# A helical minibinder against an Actinomycetes response regulatory domain

The surface covered by the binder combines a hydrophobic stretch of helix, loops carrying a phenylalanine and a histidine, and an acidic edge. It belongs to a response regulatory domain-containing protein from Actinomycetes.

Target sequence: MRCLIVDDSAAFRAAATSMLERAGFDVVGIASTEAEALSCAQQLHPDVILLDIDLGAESGFDVAQALHRAGPPEPSVILISTHDEQDFADLIADSPALGFLPKFALSPESILKLVRS

Starting binder sequence: LSDETRVKLVYLEQIRREIEELARDLPDDPDIRKLRAIYRYMYEEVVAEDPGAEDAYREFERILRRVKRKRRRRQ

A model of the two together, with the target as the first chain:
């Protein structure tokens, strides 16, 4: 499974990359901004994008919309956050993303559950 | 340490910073003391890779939402 990680934290990108690669995922790229995420998605064709809602000056909800508008082939976007789903319930419901995972519960298993559902 | 634990440690550093921001905005609120206490407990459970960390996480997030509502009301 080819993964793109979109997060503005270098520590998170490193920890998530190690976790996913040890589980047999292929982390094909990392990005920290909307522009990078769109460019990486087009160039690398990931199957799954882990997309942080908080990208500093930018919102992951806007990035998810932009990825959806870019059209096919459309990756499965999973929104991630420091905080849990209750903080963002309306925005998640309106998002084209496949689902949401708090970073505290992020694991290869939780990602596969969303992708397979 | 497992890879999942390393991800949780990144979360813990992020919420540590958030507690201190809230403490500046609400210095006398007793929920700040509760957040700090739960943070310390959650940190210990995460490093020990103890499943009890999840209960601490849920309680922390519940109190955090309450503190954020209090901050909004003071604006």
């Amino acid at each position: 499974m080819r993964c793109l990680i979109v997060d503005d934290s270098a520590a998170f990108r490193a920890a998530a990359t190690s976790m996913l690669e040890r589980a047999g995922f292929d982390v094909v790229g990392i990005a920290s901004t909307e522009a990078e995420a769109l460019s990486c998605a087009q160039q690398l064709h990931p199957d799954v994008i882990l997309l942080d809602i908080d990208l500093g000056a930018e919102s992951g909800f806007d990035v998810a919309q932009a990825l959806h508008r870019a059209g096919p082939p459309e990756p499965s976007v999973i929104l991630i956050s420091t905080h849990d789903e209750q903080d963002f319930a309306d925005l998640i419901a309106d998002s084209p993303a496949l689902g949401f995972l708090p970073k505290f519960a992020l694991s290869p298993e939780s990602i596969l559950k969303l992708v397979r559902s | 340490l497992s890879d999942e634990t390393r991800v949780k440690l990144v979360y813990l550093e992020q919420i540590r910073r958030e507690i201190e921001e809230l403490a500046r905005d609400l210095p006398d609120d007793p929920d700040i003391r509760k957040l700090r206490a739960i943070y310390r407990y959650m940190y210990e459970e995460v490093v020990a890779e103890d499943p009890g960390a999840e209960d601490a996480y849920r309680e922390f997030e519940r109190i955090l939402r309450r503190v954020k509502r209090k901050r909004r009301r003071r604006q």

All structures and outcomes here were predicted by computation, and binding was never measured.

The starting binder had 75 residues. Its first helix lay across the target's Ala11, Phe12, Ala15 and Met19 and reached Thr82 and His83. All three helices touched the target's Phe104, and the third also met its Asp84 and Asp87. Each variant was made from the current lead, initially this design, and compared with it. All mutations were in the binder.

## Tryptophan in place of Lys8

With tryptophan in place of Lys8, the variant ranked far worse. The lysine, in helix 1, had rested against the target's Phe104. A rigid indole may have been too bulky there, but the variant had no reliable binding pose in which to check this.

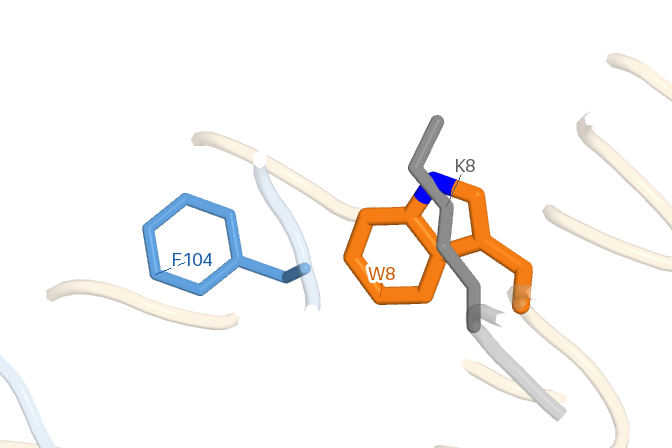
Tryptophan in place of Lys8 beside the target's Phe104, with the old side chain gray, the new one orange and the target blue. These views use one predicted model apiece and draw its polar contacts as dashes; the description keeps to bonds found in a majority of the models.

## Isoleucine in place of Tyr57, proline in place of Glu61, histidine in place of Arg65

These three helix 3 mutations together ranked far worse. Tyr57 had touched the target's Phe104, Glu61 had hydrogen-bonded to its His83, and Arg65 had formed salt bridges with its Asp84 and Asp87. The binder could no longer be placed with confidence. Proline disrupts helices and histidine is mostly uncharged, so several causes were plausible.

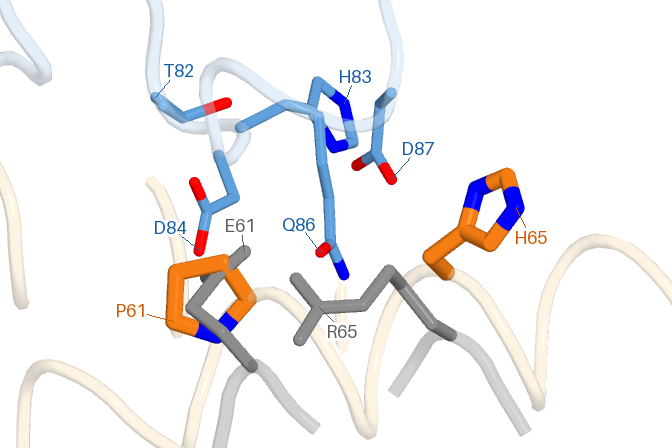
Proline in place of Glu61 and histidine in place of Arg65, near the target's His83, Asp84 and Asp87.

## Aspartate in place of Glu4, phenylalanine in place of Val7, glutamate in place of Leu64

This combination also ranked far worse, and its position on the target was uncertain. Glu4 had lain against the target's Met19 and Ser107, Val7 against its Phe12 and Ala15, and Leu64 had grazed its His83. A ring at position 7 may have crowded the meeting helices, though that mutation was not tested alone.

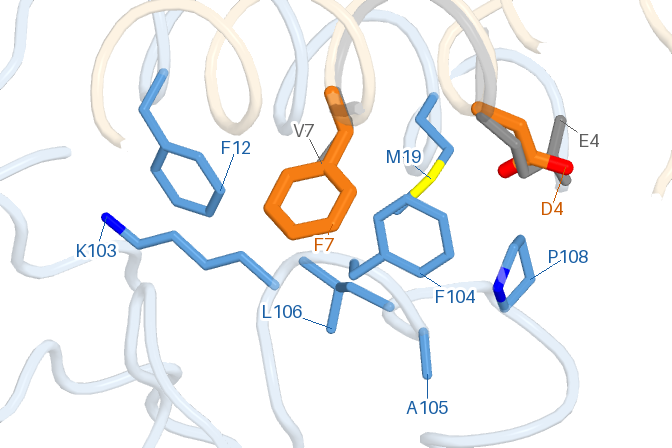
Phenylalanine in place of Val7 and aspartate in place of Glu4, overlaid on the earlier pose near the target's Phe12, Met19 and Leu106.

## Arginine in place of Val7, tryptophan in place of Arg65

The variant carrying this pair ranked far worse and yielded no dependable complex. One mutation put a charge where Val7 had met the target's nonpolar Phe12 and Ala15. The other removed the charge that had paired with its Asp84 and Asp87. Either mismatch could have been responsible.

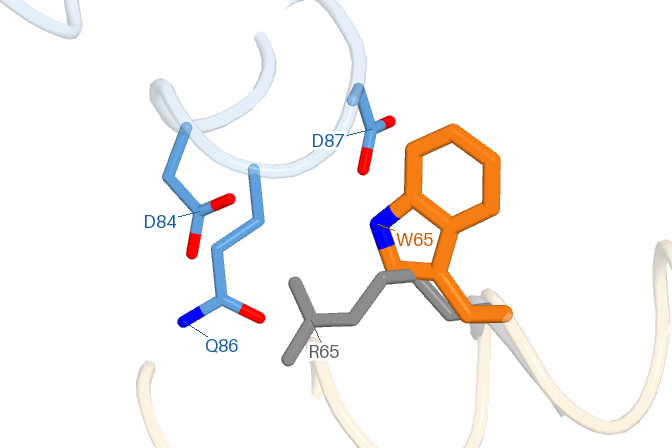
Tryptophan in place of Arg65, overlaid on the earlier pose beside the target's Asp84, Gln86 and Asp87.

## Arginine in place of Lys8

Arginine in place of Lys8 ranked better, and the variant became the current lead. The new side chain kept the packing against the target's Phe104 and added a hydrogen bond to that residue's backbone. Its longer reach and several hydrogen-bond donors probably let it do both at once.

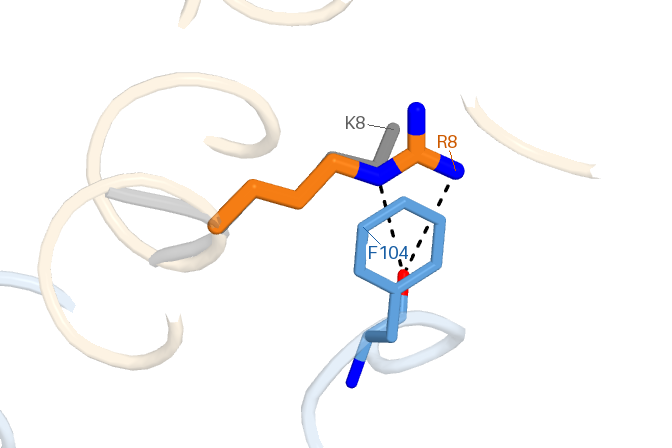
Arginine in place of Lys8 beside the target's Phe104.

## Tyrosine in place of Asp3, aspartate in place of Val7

With these two helix 1 mutations, the design ranked far worse than the current lead. No trustworthy pose emerged. Asp3 had formed a salt bridge with the target's Arg22, which tyrosine could not reproduce. Aspartate at position 7 would also have been costly to bury against the target's Phe12 and Ala15.

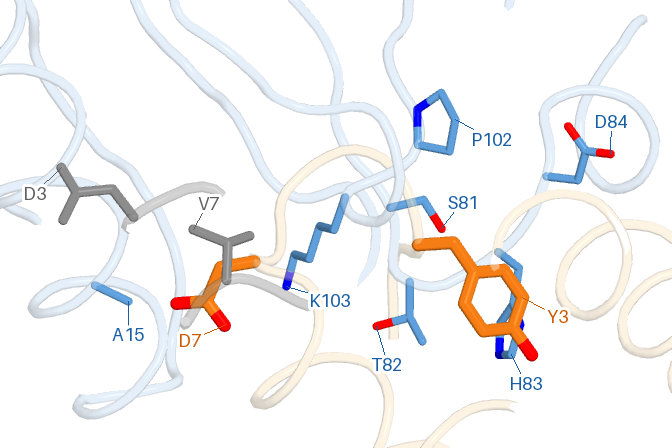
Aspartate in place of Val7 and tyrosine in place of Asp3, overlaid on the earlier pose with target residues including Ala15, Thr82 and Lys103.

## Leucine in place of Glu4, lysine in place of Arg65

This pair ranked worse. Leu4 gave up the glutamate's contacts with the target's Met19 and Ser107 and only brushed its Phe104 and Leu106. Lys65 scarcely reached the target's Gln86 and Asp87, and both salt bridges and the hydrogen bond to Gln86 were gone. Positive charge alone apparently did not preserve that network, although either mutation could have lowered the ranking.

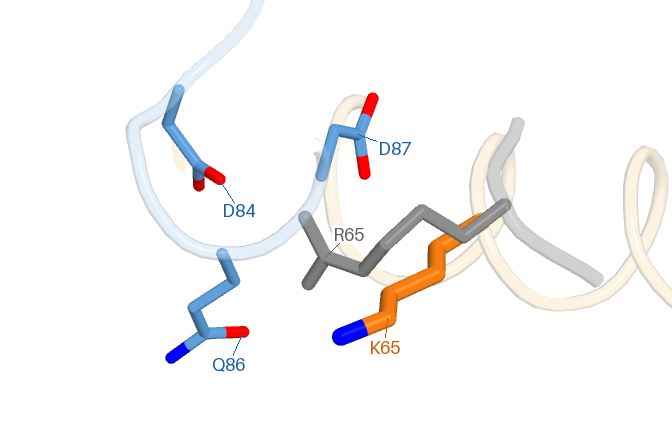
Lysine in place of Arg65 near the target's Asp84, Gln86 and Asp87.

## Alanine in place of Val10, leucine in place of Met42, threonine in place of Ala56

Making these mutations, one in each helix, gave a variant that ranked far worse. Ala10 still met the target's Ala11 and Phe12, Leu42 sat more firmly on its Phe104, and position 56 had no consistent target contact before or after. Gln14 lost its hydrogen bond to the target's Thr82 and Glu4 approached its like-charged Glu109, while Val7 gained packing. These modest shifts did not explain so large a drop.

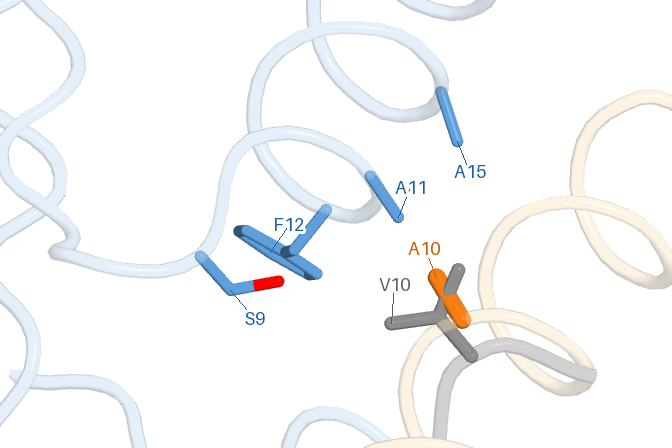
Alanine in place of Val10 near the target's Ala11 and Phe12.

## Valine in place of Arg8, tyrosine in place of Val46, leucine in place of Glu61

This variant ranked far worse, with no convincing placement on the target. Arg8 and Val46, the latter in helix 2, had both contacted the target's Phe104, and Glu61 had hydrogen-bonded to its His83 and the backbone of Asp84. Valine and leucine side chains could not replace the hydrogen bonds at positions 8 and 61, and Tyr46 may have added crowding.

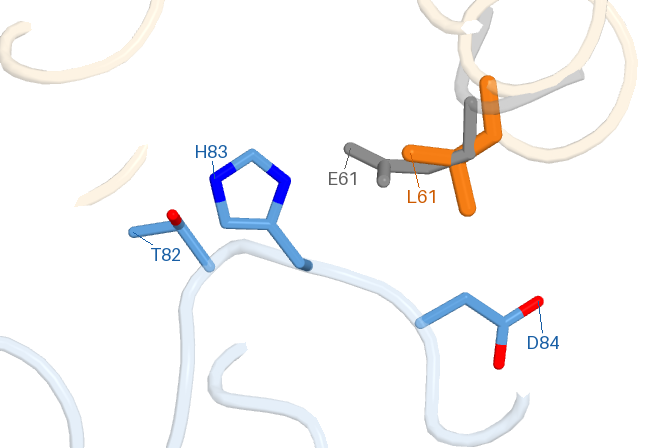
Leucine in place of Glu61 near the target's Thr82, His83 and Asp84.

## Valine in place of Tyr57

On its own, valine in place of Tyr57 ranked worse. It still touched the target's Phe104, but Gln14 went from hydrogen-bonding with the target's Thr82 to simply resting against it, while Val7 gained contact with its Met19. The smaller, branched side chain may have filled the space less well or suited helix 3 less.

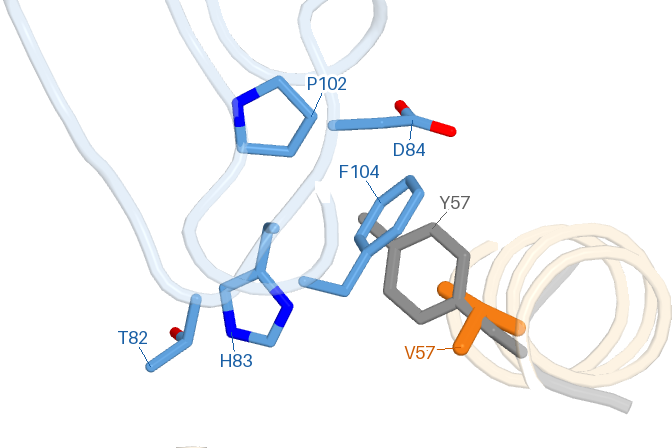
Valine in place of Tyr57 near the target's Thr82, Asp84 and Phe104.

## Glutamate in place of Gln14, asparagine in place of Glu61

Together these mutations ranked better, and both joined Arg8 in the current lead. Glu14, in helix 1, traded a hydrogen bond to the target's Thr82 for packing there and a salt bridge with its Lys103, despite lying near the target's Asp7. Asn61 lost the glutamate's hydrogen bonds and made only glancing contact with the target's Asp84, but removed a negative charge near its Asp87. Better charge matching at either site could account for the gain.

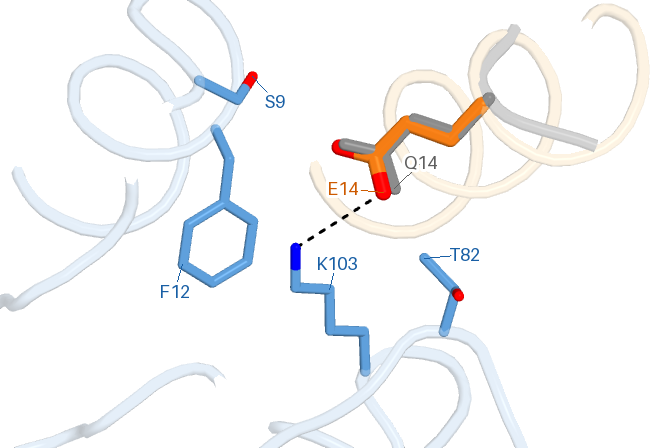
Glutamate in place of Gln14 near the target's Ser9, Thr82 and Lys103.

## Leucine in place of Met42

Leucine in place of Met42 left the ranking about the same and was not kept. Both side chains reached from helix 2 to the target's Phe104, suggesting that either nonpolar residue could serve there.

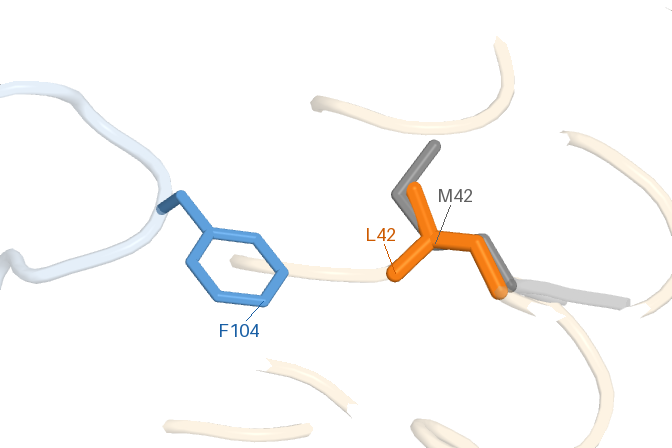
Leucine in place of Met42 beside the target's Phe104.

## Alanine in place of Val10, glutamate in place of Arg58, methionine in place of Lys68

This trio ranked better and was carried into the current lead. Ala10 retained the valine's contacts with the target's Ala11 and Phe12. In helix 3, neither Glu58 nor Met68 made lasting target contact, and the hydrogen bond from Lys68 to the target's His83 disappeared.

Elsewhere, Glu14 gained packing against the target's Ser9 and Lys103 while nearing its Asp52. Glu4 and Val46 lost contact with the target's Ser107 and Phe104, respectively. The smaller alanine may have let helix 1 settle differently, but it had also appeared in a variant that ranked far worse, and no single mutation could be credited.

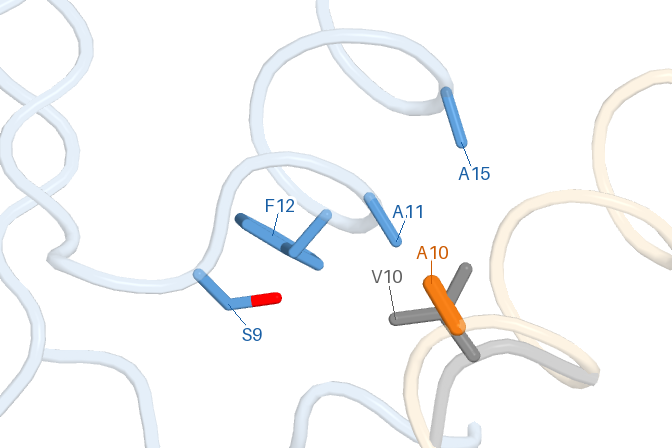
Alanine in place of Val10 with the target's Ser9, Ala11, Phe12 and Ala15.

## Proline in place of Asp3, leucine in place of Met42, glutamine in place of Asn61

The resulting variant ranked roughly level with the current lead, which was retained. Pro3 stayed against the target's Met19 but lost the salt bridge to its Arg22. Leu42 leaned on the target's Phe104, and Gln61 hydrogen-bonded to the backbone of its Thr82. Gains and losses may have cancelled, or each may have mattered little.

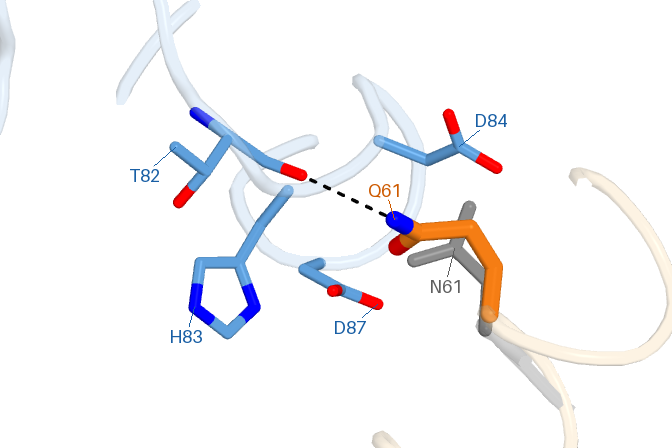
Glutamine in place of Asn61 near the target's Thr82 and Asp84.

## Glutamine in place of Asn61

Tested alone, glutamine in place of Asn61 ranked about the same and was not adopted. The longer side chain hydrogen-bonded to the target's backbone at Thr82 and Asp84, residues the asparagine had hardly touched. Those bonds may only have repaid the cost of displacing water and ordering a flexible side chain.

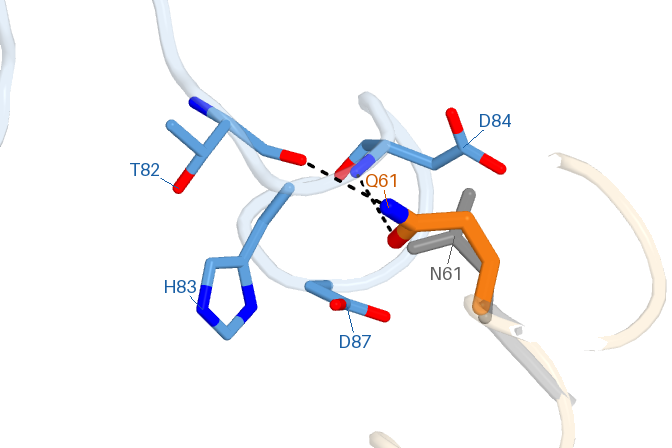
Glutamine in place of Asn61 with the target's Thr82, His83, Asp84 and Asp87.

## Phenylalanine in place of Tyr11

The design ranked worse with phenylalanine in place of Tyr11. The ring, in helix 1, still lay against the target's Thr82 and Phe104, and Val7 gained contact with its Leu106. The tyrosine hydroxyl thus seemed to matter, although the contacts did not show why.

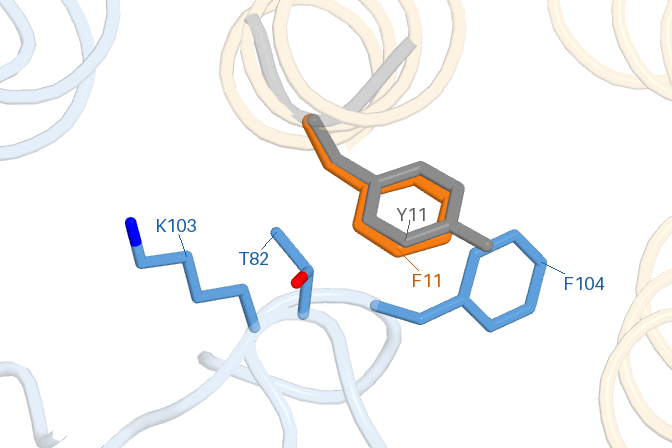
Phenylalanine in place of Tyr11 near the target's Thr82, Lys103 and Phe104.

## Glycine in place of Ala10, lysine in place of Ile15, alanine in place of Tyr57

These three mutations ranked far worse and left the pose unresolved. Ala10 had met the target's Ala11 and Phe12, and Ile15 its Thr82. Tyr57 had touched the target's Phe104 and hydrogen-bonded to its Asp84. Glycine may have loosened helix 1, lysine put charge at a packing position, and alanine removed the ring and hydroxyl, but their effects could not be separated.

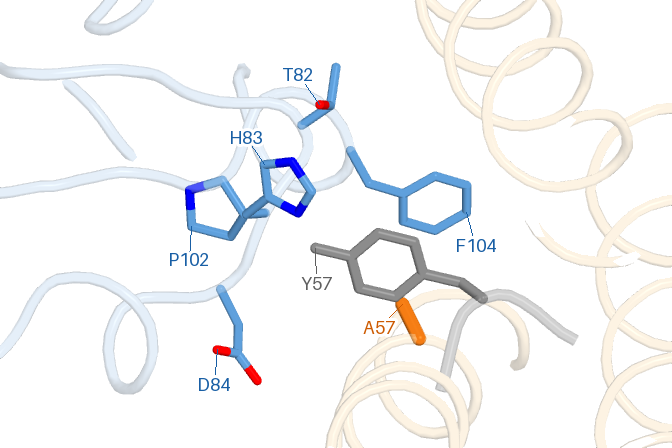
Alanine in place of Tyr57 near the target's Asp84 and Phe104.

## Lysine in place of Arg8, glutamine in place of Glu14, glycine in place of Glu45

This set ranked far worse than the current lead. Lys8 lost the hydrogen bond to the backbone of the target's Phe104, and Gln14 offered its Lys103 a hydrogen bond instead of a salt bridge. Both reversions undid interactions gained earlier, which probably contributed. Position 45 had no persistent target contact, though glycine could have weakened helix 2.

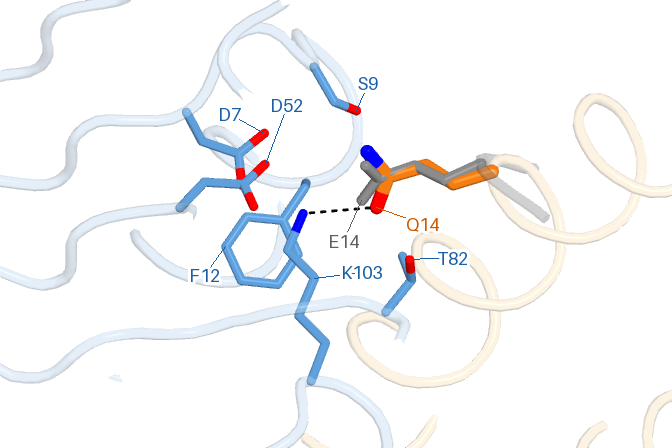
Glutamine in place of Glu14 near the target's Asp7, Asp52, Thr82 and Lys103.

## The final design and what the target wants

The best design combined arginine in place of Lys8, alanine in place of Val10, glutamate in place of Gln14, glutamate in place of Arg58, asparagine in place of Glu61 and methionine in place of Lys68. It ranked far better than the start, and its interface was predicted with confidence.

Final binder sequence: LSDETRVRLAYLEEIRREIEELARDLPDDPDIRKLRAIYRYMYEEVVAEDPGAEDAYEEFNRILRRVMRKRRRRQ

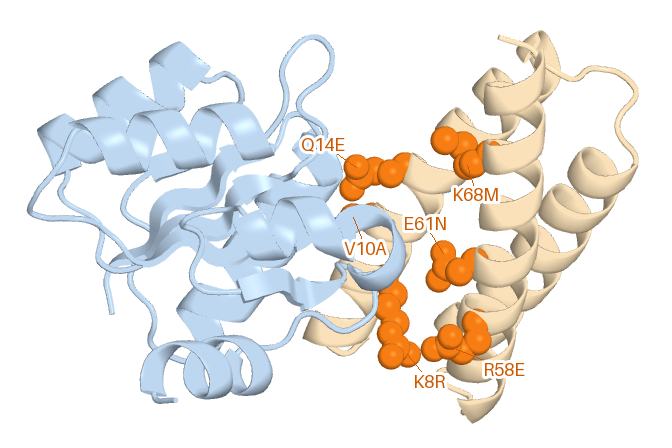
The whole final complex, with the target pale blue, the binder pale orange and the side chains that differ from the start as orange spheres.

The predictions favored an interface carried by helices 1 and 3. Small nonpolar residues at binder positions 7 and 10 suited the helical patch around the target's Phe12. Around the target's Phe104, the preference was for arginine at binder position 8, reaching the backbone, and tyrosines at 11 and 57. These three had the clearest support, since each was tested by a single mutation. Evidence from combined mutations also favored the binder's Glu14 opposite the target's Lys103, and its Arg65 opposite the target's Asp84 and Asp87. Binder position 42 accepted methionine or leucine, and position 61 asparagine or glutamine.

The predictions argued against tryptophan at binder position 8, phenylalanine at 11 and valine at 57. Less certainly, because other mutations came with them, they also disfavored bulky or charged residues at 7, replacement of Arg65, and proline or glycine in the body of a helix.